# Designing a minibinder against an IS630 family transposase

The surface covered by this binder was a largely hydrophobic patch on an IS630 family transposase from Chloroflexota, formed by several strands, adjoining loops and a short stretch of helix. The binder was a helical protein of 71 residues.

Target sequence, possibly one domain of the protein: MYQSPPPNTTVLCLDEMGVIGARTYPTTRLTPKGQRPPVAPDYGGRGYTWVFGAFEPATGQVLTRTAHRRDTAAFLDLLDQLIHTWPVGDLVLILDNLSIHKTLDVRLWALAHPRVAFLFMPTYSPWLNLIEPWWKTLRALALKGRCFDEVAQLRSALELATAYWNNHPKPYHWRKSA

Starting binder: SMSKDERRFLRKLFRKFRKVDNEKINEFAKKIKKVLKSDDKDDYDELMEEIFEFFTGSGMMKLLARLANSD

This is the structural model for those sequences.
């Protein structure tokens, strides 16, 4: 447990993952030489989605939202949901300098939500990478061994996997113990 | 080596941190100057970890965001 979390401040790492196609996800991985497994492959073609995510390192809690496009509208949807998911105290959102995060609409949203502060970091900063292990977990929970005939099934699986994770979250602990 | 974006970020933090009336933050400003001279990616990663641990532990992450976000 984060025994001494910062009072009145929640830190969230935001990221986007995609595209994720509606297709068959076999349990057998490719060989080291990239050879296909003996089961017939399925490359999709039935639609895809992006996943917008917010990860709280202190608790391991996550929020995900699916969207067809990685754009400002989808980013604002994530922002609208996260203020309700973390309704108390200040929020500090750590994210990269992608242009969809810095549009006029996002700036207007930020003015309307003074409890939220954005911390824009250079790409590949260590703190931006805190969500990466969770993306791998999401793929394992939602996709492995399943077949999706349409995007709606894929979105449902991603939502259920997120809900499952939040019942058993695994926090990240900052190293320095002084 | 640090990237151009990392160097720009550190130069901004240096300018903002040295103006804050806080002894530990001023110590970070001095460390930032050293990392800018060394241009060492491992030094950058270490320093950023120290900065985040301090600001998180002191409840000052909103201050950090405001300093880093200003142009």
């Amino acid at each position: 447990m984060y025994q001494s979390p910062p009072p009145n401040t929640t830190v969230l790492c935001l990221d986007e993952m995609g595209v994720i196609g509606a297709r068959t996800y076999p349990t057998t991985r490719l060989t080291p030489k990239g050879q296909r497994p003996p089961v017939a492959p399925d490359y999709g073609g039935r639609g895809y989605t992006w996943v917008f995510g917010a990860f709280e390192p202190a608790t391991g809690q996550v929020l995900t939202r699916t969207a067809h496009r990685r754009d400002t509208a989808a980013f604002l949807d994530l922002l609208d949901q996260l203020i309700h998911t973390w309704p108390v105290g200040d929020l500090v959102l750590i994210l990269d300098n992608l242009s969809i995060h810095k549009t006029l609409d996002v700036r207007l949203w930020a003015l309307a939500h003074p409890r939220v502060a954005f911390l824009f970091m250079p790409t590949y900063s260590p703190w931006l990478n805190l969500i990466e292990p969770w993306w791998k977990t999401l793929r394992a929970l939602a996709l492995k061994g399943r077949c999706f005939d349409e995007v709606a099934q894929l979105r449902s699986a991603l939502e259920l996997a997120t809900a499952y994770w939040n019942n058993h979250p695994k926090p990240y602990h900052w190293r320095k113990s002084a | 080596s640090m990237s151009k974006d990392e160097r720009r970020f550190l130069r901004k933090l240096f300018r903002k941190f040295r103006k804050v009336d806080n002894e530990k933050i001023n110590e970070f400003a001095k460390k930032i100057k050293k990392v800018l001279k060394s241009d060492d990616k491992d030094d950058y990663d270490e320093l950023m970890e120290e900065i985040f641990e301090f600001f998180t532990g002191s409840g000052m992450m909103k201050l950090l965001a405001r300093l880093a976000n200003s142009d």

At the start, binder helix 1 lay against the target's M121 and P122, helix 3 against its W127 and W174, and helix 4 across its strands. All structures and binding outcomes here came from computation, not experiment. Each trial was compared with the parent sequence, the best design up to that point.

## Along the target's L119 to W127

Trial 1, M48L, left predicted binding essentially unchanged and was not kept. In binder helix 3, methionine had grazed the target's M121 and W127, and leucine added only faint contact with its S125 and P126. The two similarly sized hydrophobic residues seemed interchangeable here.

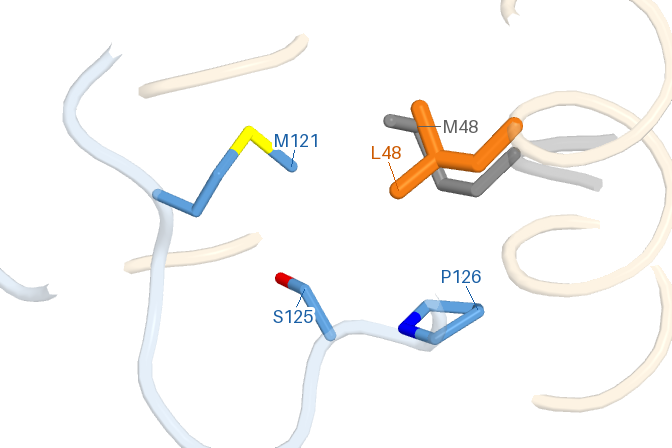
M48L beside target M121, S125 and P126, with the old side chain gray, the new one orange and target residues blue. Each close-up shows one of several predicted models, with close polar atoms joined by dashes; only those that persist from model to model count as bonds in the text.

Trial 2, L64M, gave a predicted gain and became the parent sequence. In helix 4, methionine kept leucine's contact with target L119 and also reached target W127. The binder shifted, giving up some packing on target L119, F120 and M121, while its K41 formed a hydrogen bond to the target's Y124 backbone and its Y44 one to target S125. This repositioning may have mattered more than the methionine itself.

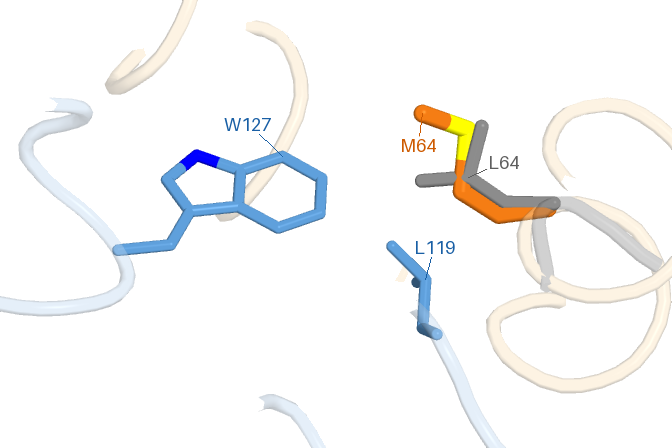
L64M with target L119 and W127.

Trial 3, F9I+I51V, brought a large predicted loss and was discarded. Binder F9 in helix 1 had rested on target M121 and P122, and I51 in helix 3 on target W127. Neither smaller replacement held a steady contact, suggesting too little reach. The binder also moved, losing its K41 and Y44 hydrogen bonds.

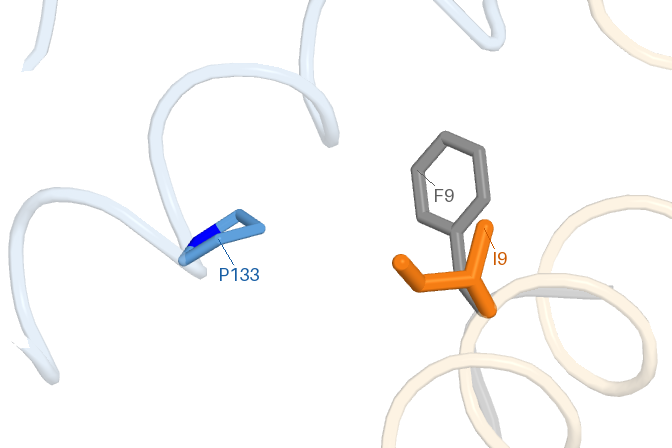
F9I near target P133, with the old binder overlaid on the new pose.

Trial 4, E46R+E49L, was also dropped after a large predicted loss. In helix 3, position 46 made no steady target contact in either form, while L49 kept the contact with target W174 and added R175. The K41 and Y44 hydrogen bonds disappeared again. Replacing two acids also made the binder more positive near the target's R175 and K176, which may have hurt.

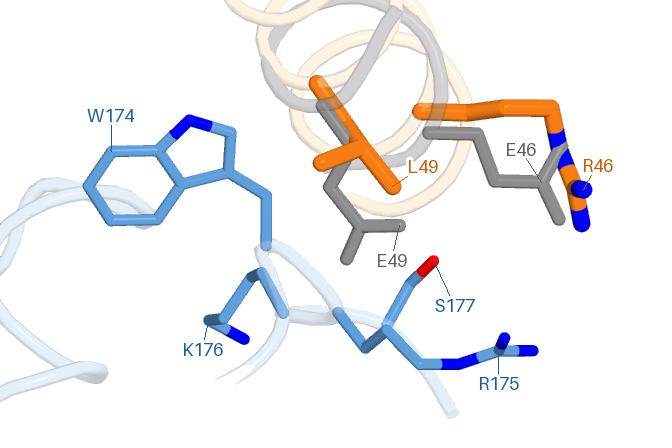
E46R+E49L near target W174, R175, K176 and S177.

## Binder helix 4 and the target's strands

Trial 5, S58N+M61F, caused a large predicted loss and was rejected. Binder S58, at the end of helix 3, had only brushed target P5, whereas M61 in helix 4 had nestled among target V11, V92, I94 and W127. The mutant could not be placed with confidence. A rigid ring may not have fitted where flexible methionine did, though neither mutation was tested alone.

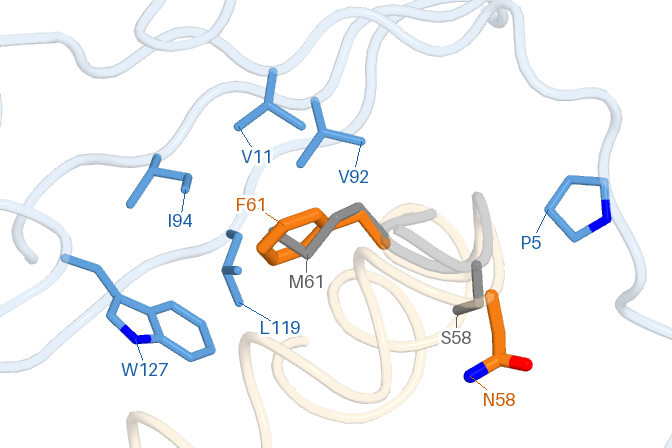
S58N+M61F with target P5, V11, V92, I94 and W127.

Trial 6, L63E, produced a predicted loss, so the parent sequence stayed. Neither side chain at this helix 4 position touched the target steadily, yet binder Y44 let go of target S125 and the M48 backbone lost its hydrogen bond to target W127. The contacts did not reveal why.

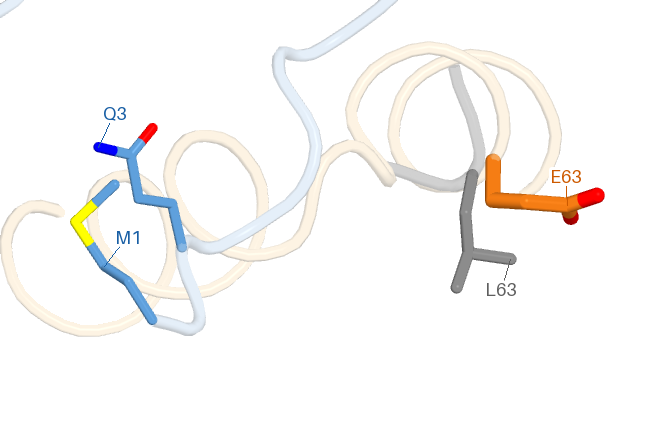
L63E near target M1 and Q3.

Trial 7, E53F+T56M+K62F, was set aside with a predicted loss. In helix 3, F53 still lay on target W174, and M56 turned a faint contact with target V11 into packing. In helix 4, F62 touched more of the target but could not form lysine's salt bridge with target D90. That missing charge pair was a plausible cost, along with packing lost at binder Y44, E49 and F52.

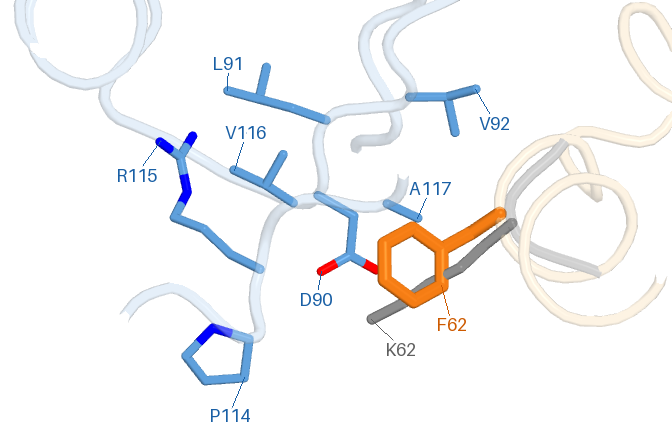
K62F with target D90, V92, R115 and A117.

## The edges of the interface

Trial 8, D5E, made no appreciable predicted difference and was not adopted. In helix 1, aspartate had just skimmed target P122. The longer glutamate packed against it and formed hydrogen bonds to target N97 and T123. These bonds may only have repaid the cost of drawing a charged group out of water.

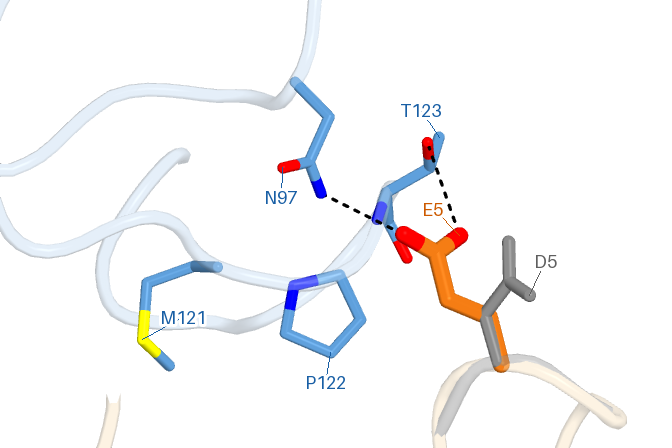
D5E with target N97, P122 and T123.

Trial 9, M48F+E49S+K62E, led to a large predicted loss and went no further. Binder F48 still touched target W127, but lost the backbone hydrogen bond to it and the packing on target P126. Binder S49 exchanged packing on target W174 for a hydrogen bond. At position 62, the salt bridge gave way to a negative charge beside target D90, a likely source of repulsion. The K41 and Y44 hydrogen bonds went too.

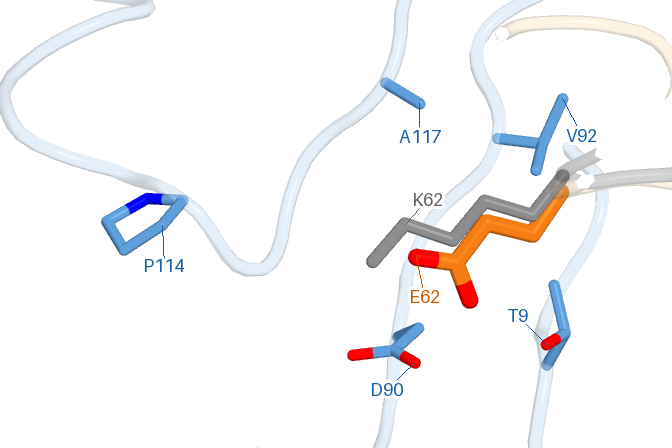
K62E with target D90, V92, P114 and A117.

Trial 10, E49D, resulted in a predicted loss and was not kept. Binder E49 had lain against target W174, whereas aspartate only grazed target P126, W127 and R175. Binder K41, Y44 and F52 each lost a contact as well. Since the charge was unchanged, glutamate's extra length probably mattered.

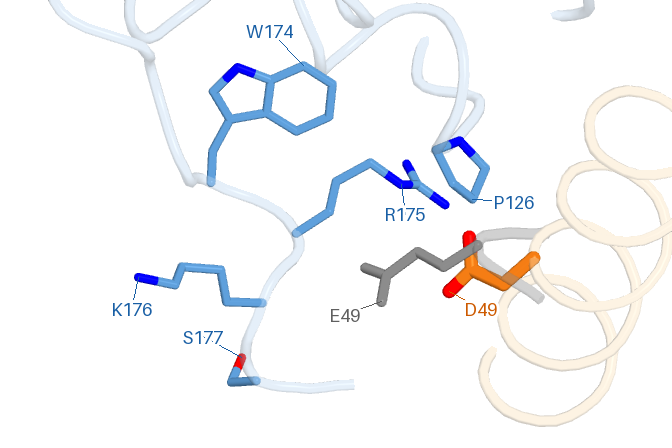
E49D with target P126, W174 and R175.

Trial 11, G59I+N69V, showed a predicted loss and was discarded. Binder G59, in the loop before helix 4, had sat lightly against target P5, P6 and T9, and N69 in helix 4 had donated a hydrogen bond to the target's F118 backbone. Neither replacement made steady contact, and the binder took a different pose. Valine's side chain could not supply that bond, and isoleucine may have strained the turn.

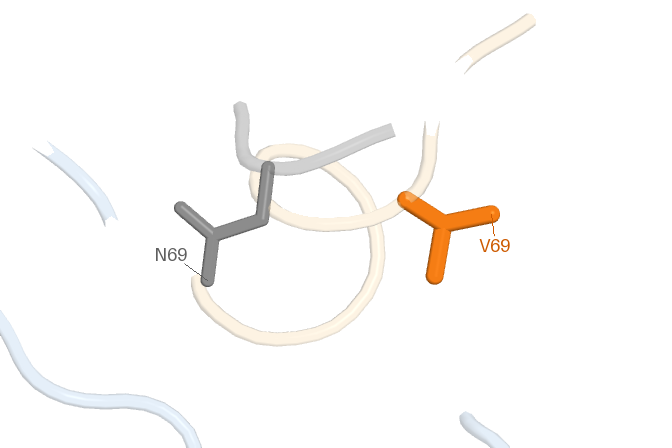
N69V, with the old binder overlaid on the new pose and no target residue near enough to draw.

Trial 12, E49D+S58V+M61F, was rejected with a large predicted loss. No reliable pose emerged to compare with binder E49 on target W174 or M61 against the target's strands. E49D alone had cost less, and both designs carrying F61 lacked a dependable placement. That cast suspicion on the ring, although position 58 changed both times.

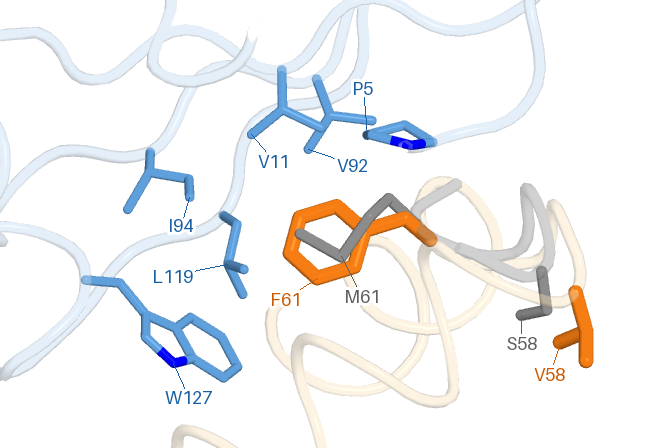
S58V+M61F with target P5, V11, V92, I94 and W127.

## Around the target's aromatic residues

Trial 13, D45W+M48V, gave a large predicted loss and was dropped. In binder helix 3, W45 extended aspartate's contact with target P126 to Y124, S125 and N129. Binder V48 still packed on target P126 and W127, but its backbone hydrogen bond was gone, as were contacts from binder K41, Y44 and I51. A bulky ring beside a shorter, branched residue may have unseated the helix.

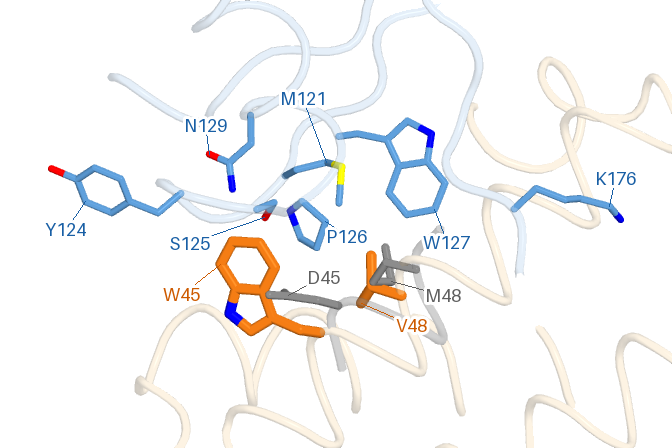
D45W+M48V with target Y124, S125, P126, W127 and N129.

Trial 14, M48L+F52G+G59F, suffered a large predicted loss and was not carried forward. Binder L48 preserved methionine's contacts, and F59 found no steady partner. Binder F52 had packed among target V11, I94, W127, L130 and W174, but glycine only skimmed the two tryptophans, and the pose shifted. Emptying this hydrophobic site was the likeliest cause, though it was not isolated.

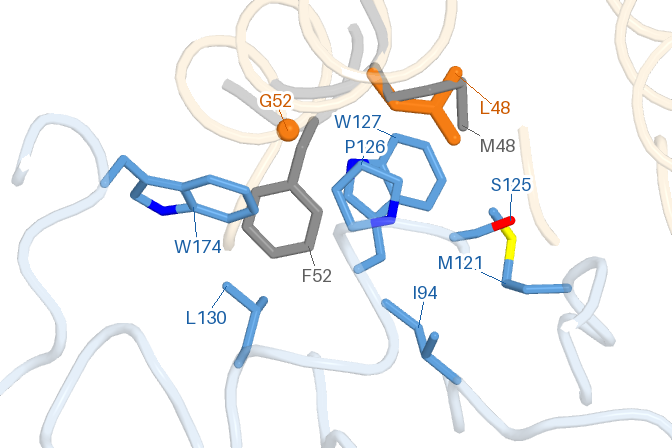
M48L+F52G with target I94, P126, W127, L130 and W174.

Trial 15, E6M+F9W, yielded a predicted gain, and both mutations entered the parent sequence. In helix 1, M6 kept glutamate's contact with target P122 and added Y124. Binder W9 still covered target M121 and P122 and formed a hydrogen bond to the target's F120 backbone, which phenylalanine's ring could not do. More nonpolar cover probably suited this loop, but the credit could not be divided.

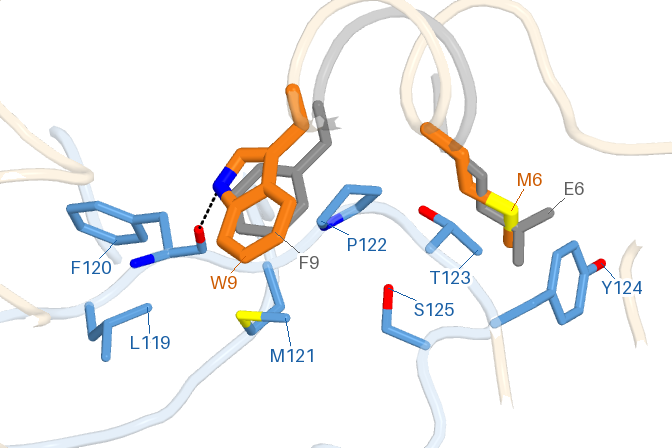
E6M+F9W with target F120, M121, P122 and Y124.

Trial 16, M64L, had no clear predicted effect, so methionine stayed. Restored leucine touched both target L119 and W127, just as methionine did, while binder A65 lost contact with target L119. In this setting either side chain apparently served.

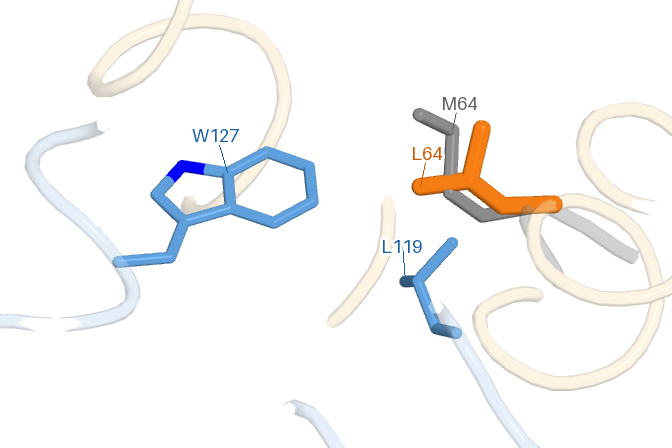
M64L with target L119 and W127.

Trial 17, E49F, came with a large predicted loss and was rejected. The ring kept the contact with target W174 and added P126, but binder F52 lost target V11, and binder M64 and A65 lost target L119. Its bulk may have lifted the binder off the strands, and glutamate's charge was gone too.

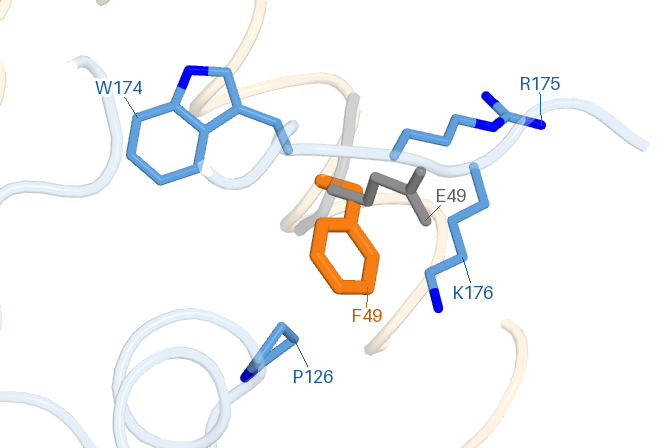
E49F with target P126, W174, R175 and K176.

Trial 18, I51M+E53I+M64L, produced a predicted gain and became the parent sequence. Each binder position kept its target partners: M51 on W127, I53 on W174, and L64 on L119 and W127. Binder A65 again lost target L119. Because M64L alone had been neutral, the gain probably involved helix 3, where flexible methionine or nonpolar isoleucine may have fitted the target's tryptophans better. The contacts did not settle which.

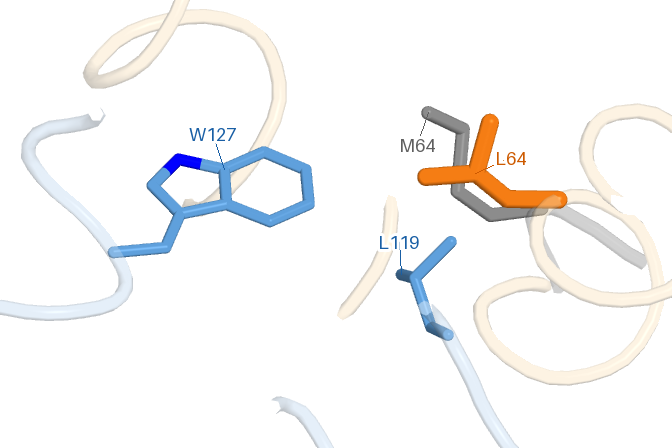
M64L beside target L119 and W127.

## What the target wants from a binder

The trial 18 design was the best overall, with a large predicted gain over the start and a confidently modelled interface. It carried E6M+F9W+I51M+E53I, with position 64 back at leucine. The K41 and W9 hydrogen bonds seen earlier were not among its final contacts.

Final binder: SMSKDMRRWLRKLFRKFRKVDNEKINEFAKKIKKVLKSDDKDDYDELMEEMFIFFTGSGMMKLLARLANSD

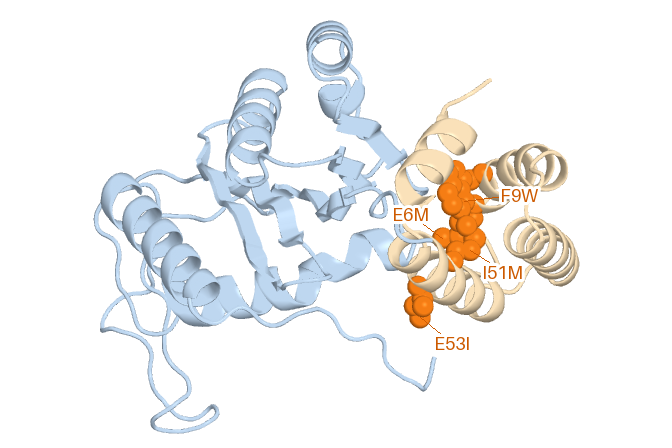
The final complex, with the target pale blue, the binder pale orange and side chains that differ from the start as orange spheres.

The predictions favored a hydrophobic core around target W127: an aromatic ring at binder position 52, methionine at 61, and methionine or leucine at 48 and 64. They also favored the binder pair M51 and I53 against target W127 and W174, and the pair M6 and W9 over the target's M121 to Y124 loop.

At the edges, the favored designs kept binder Y44 bonded to target S125, K62 paired with target D90, and N69 bonded to the target's F118 backbone. Binder position 49 did best as glutamate against target W174, with both aspartate and phenylalanine predicted to lose when tried alone.

The predictions argued against a charge at binder position 63 and, less directly because the mutations came in groups, against shrinking 9, 51 or 52, placing rings at 45 or 61, enlarging G59, or removing the positive charge at 62. Extra contacts at a mutated residue were a poor guide when the binder lost its hold on the target's S125 to W127 stretch or its strands.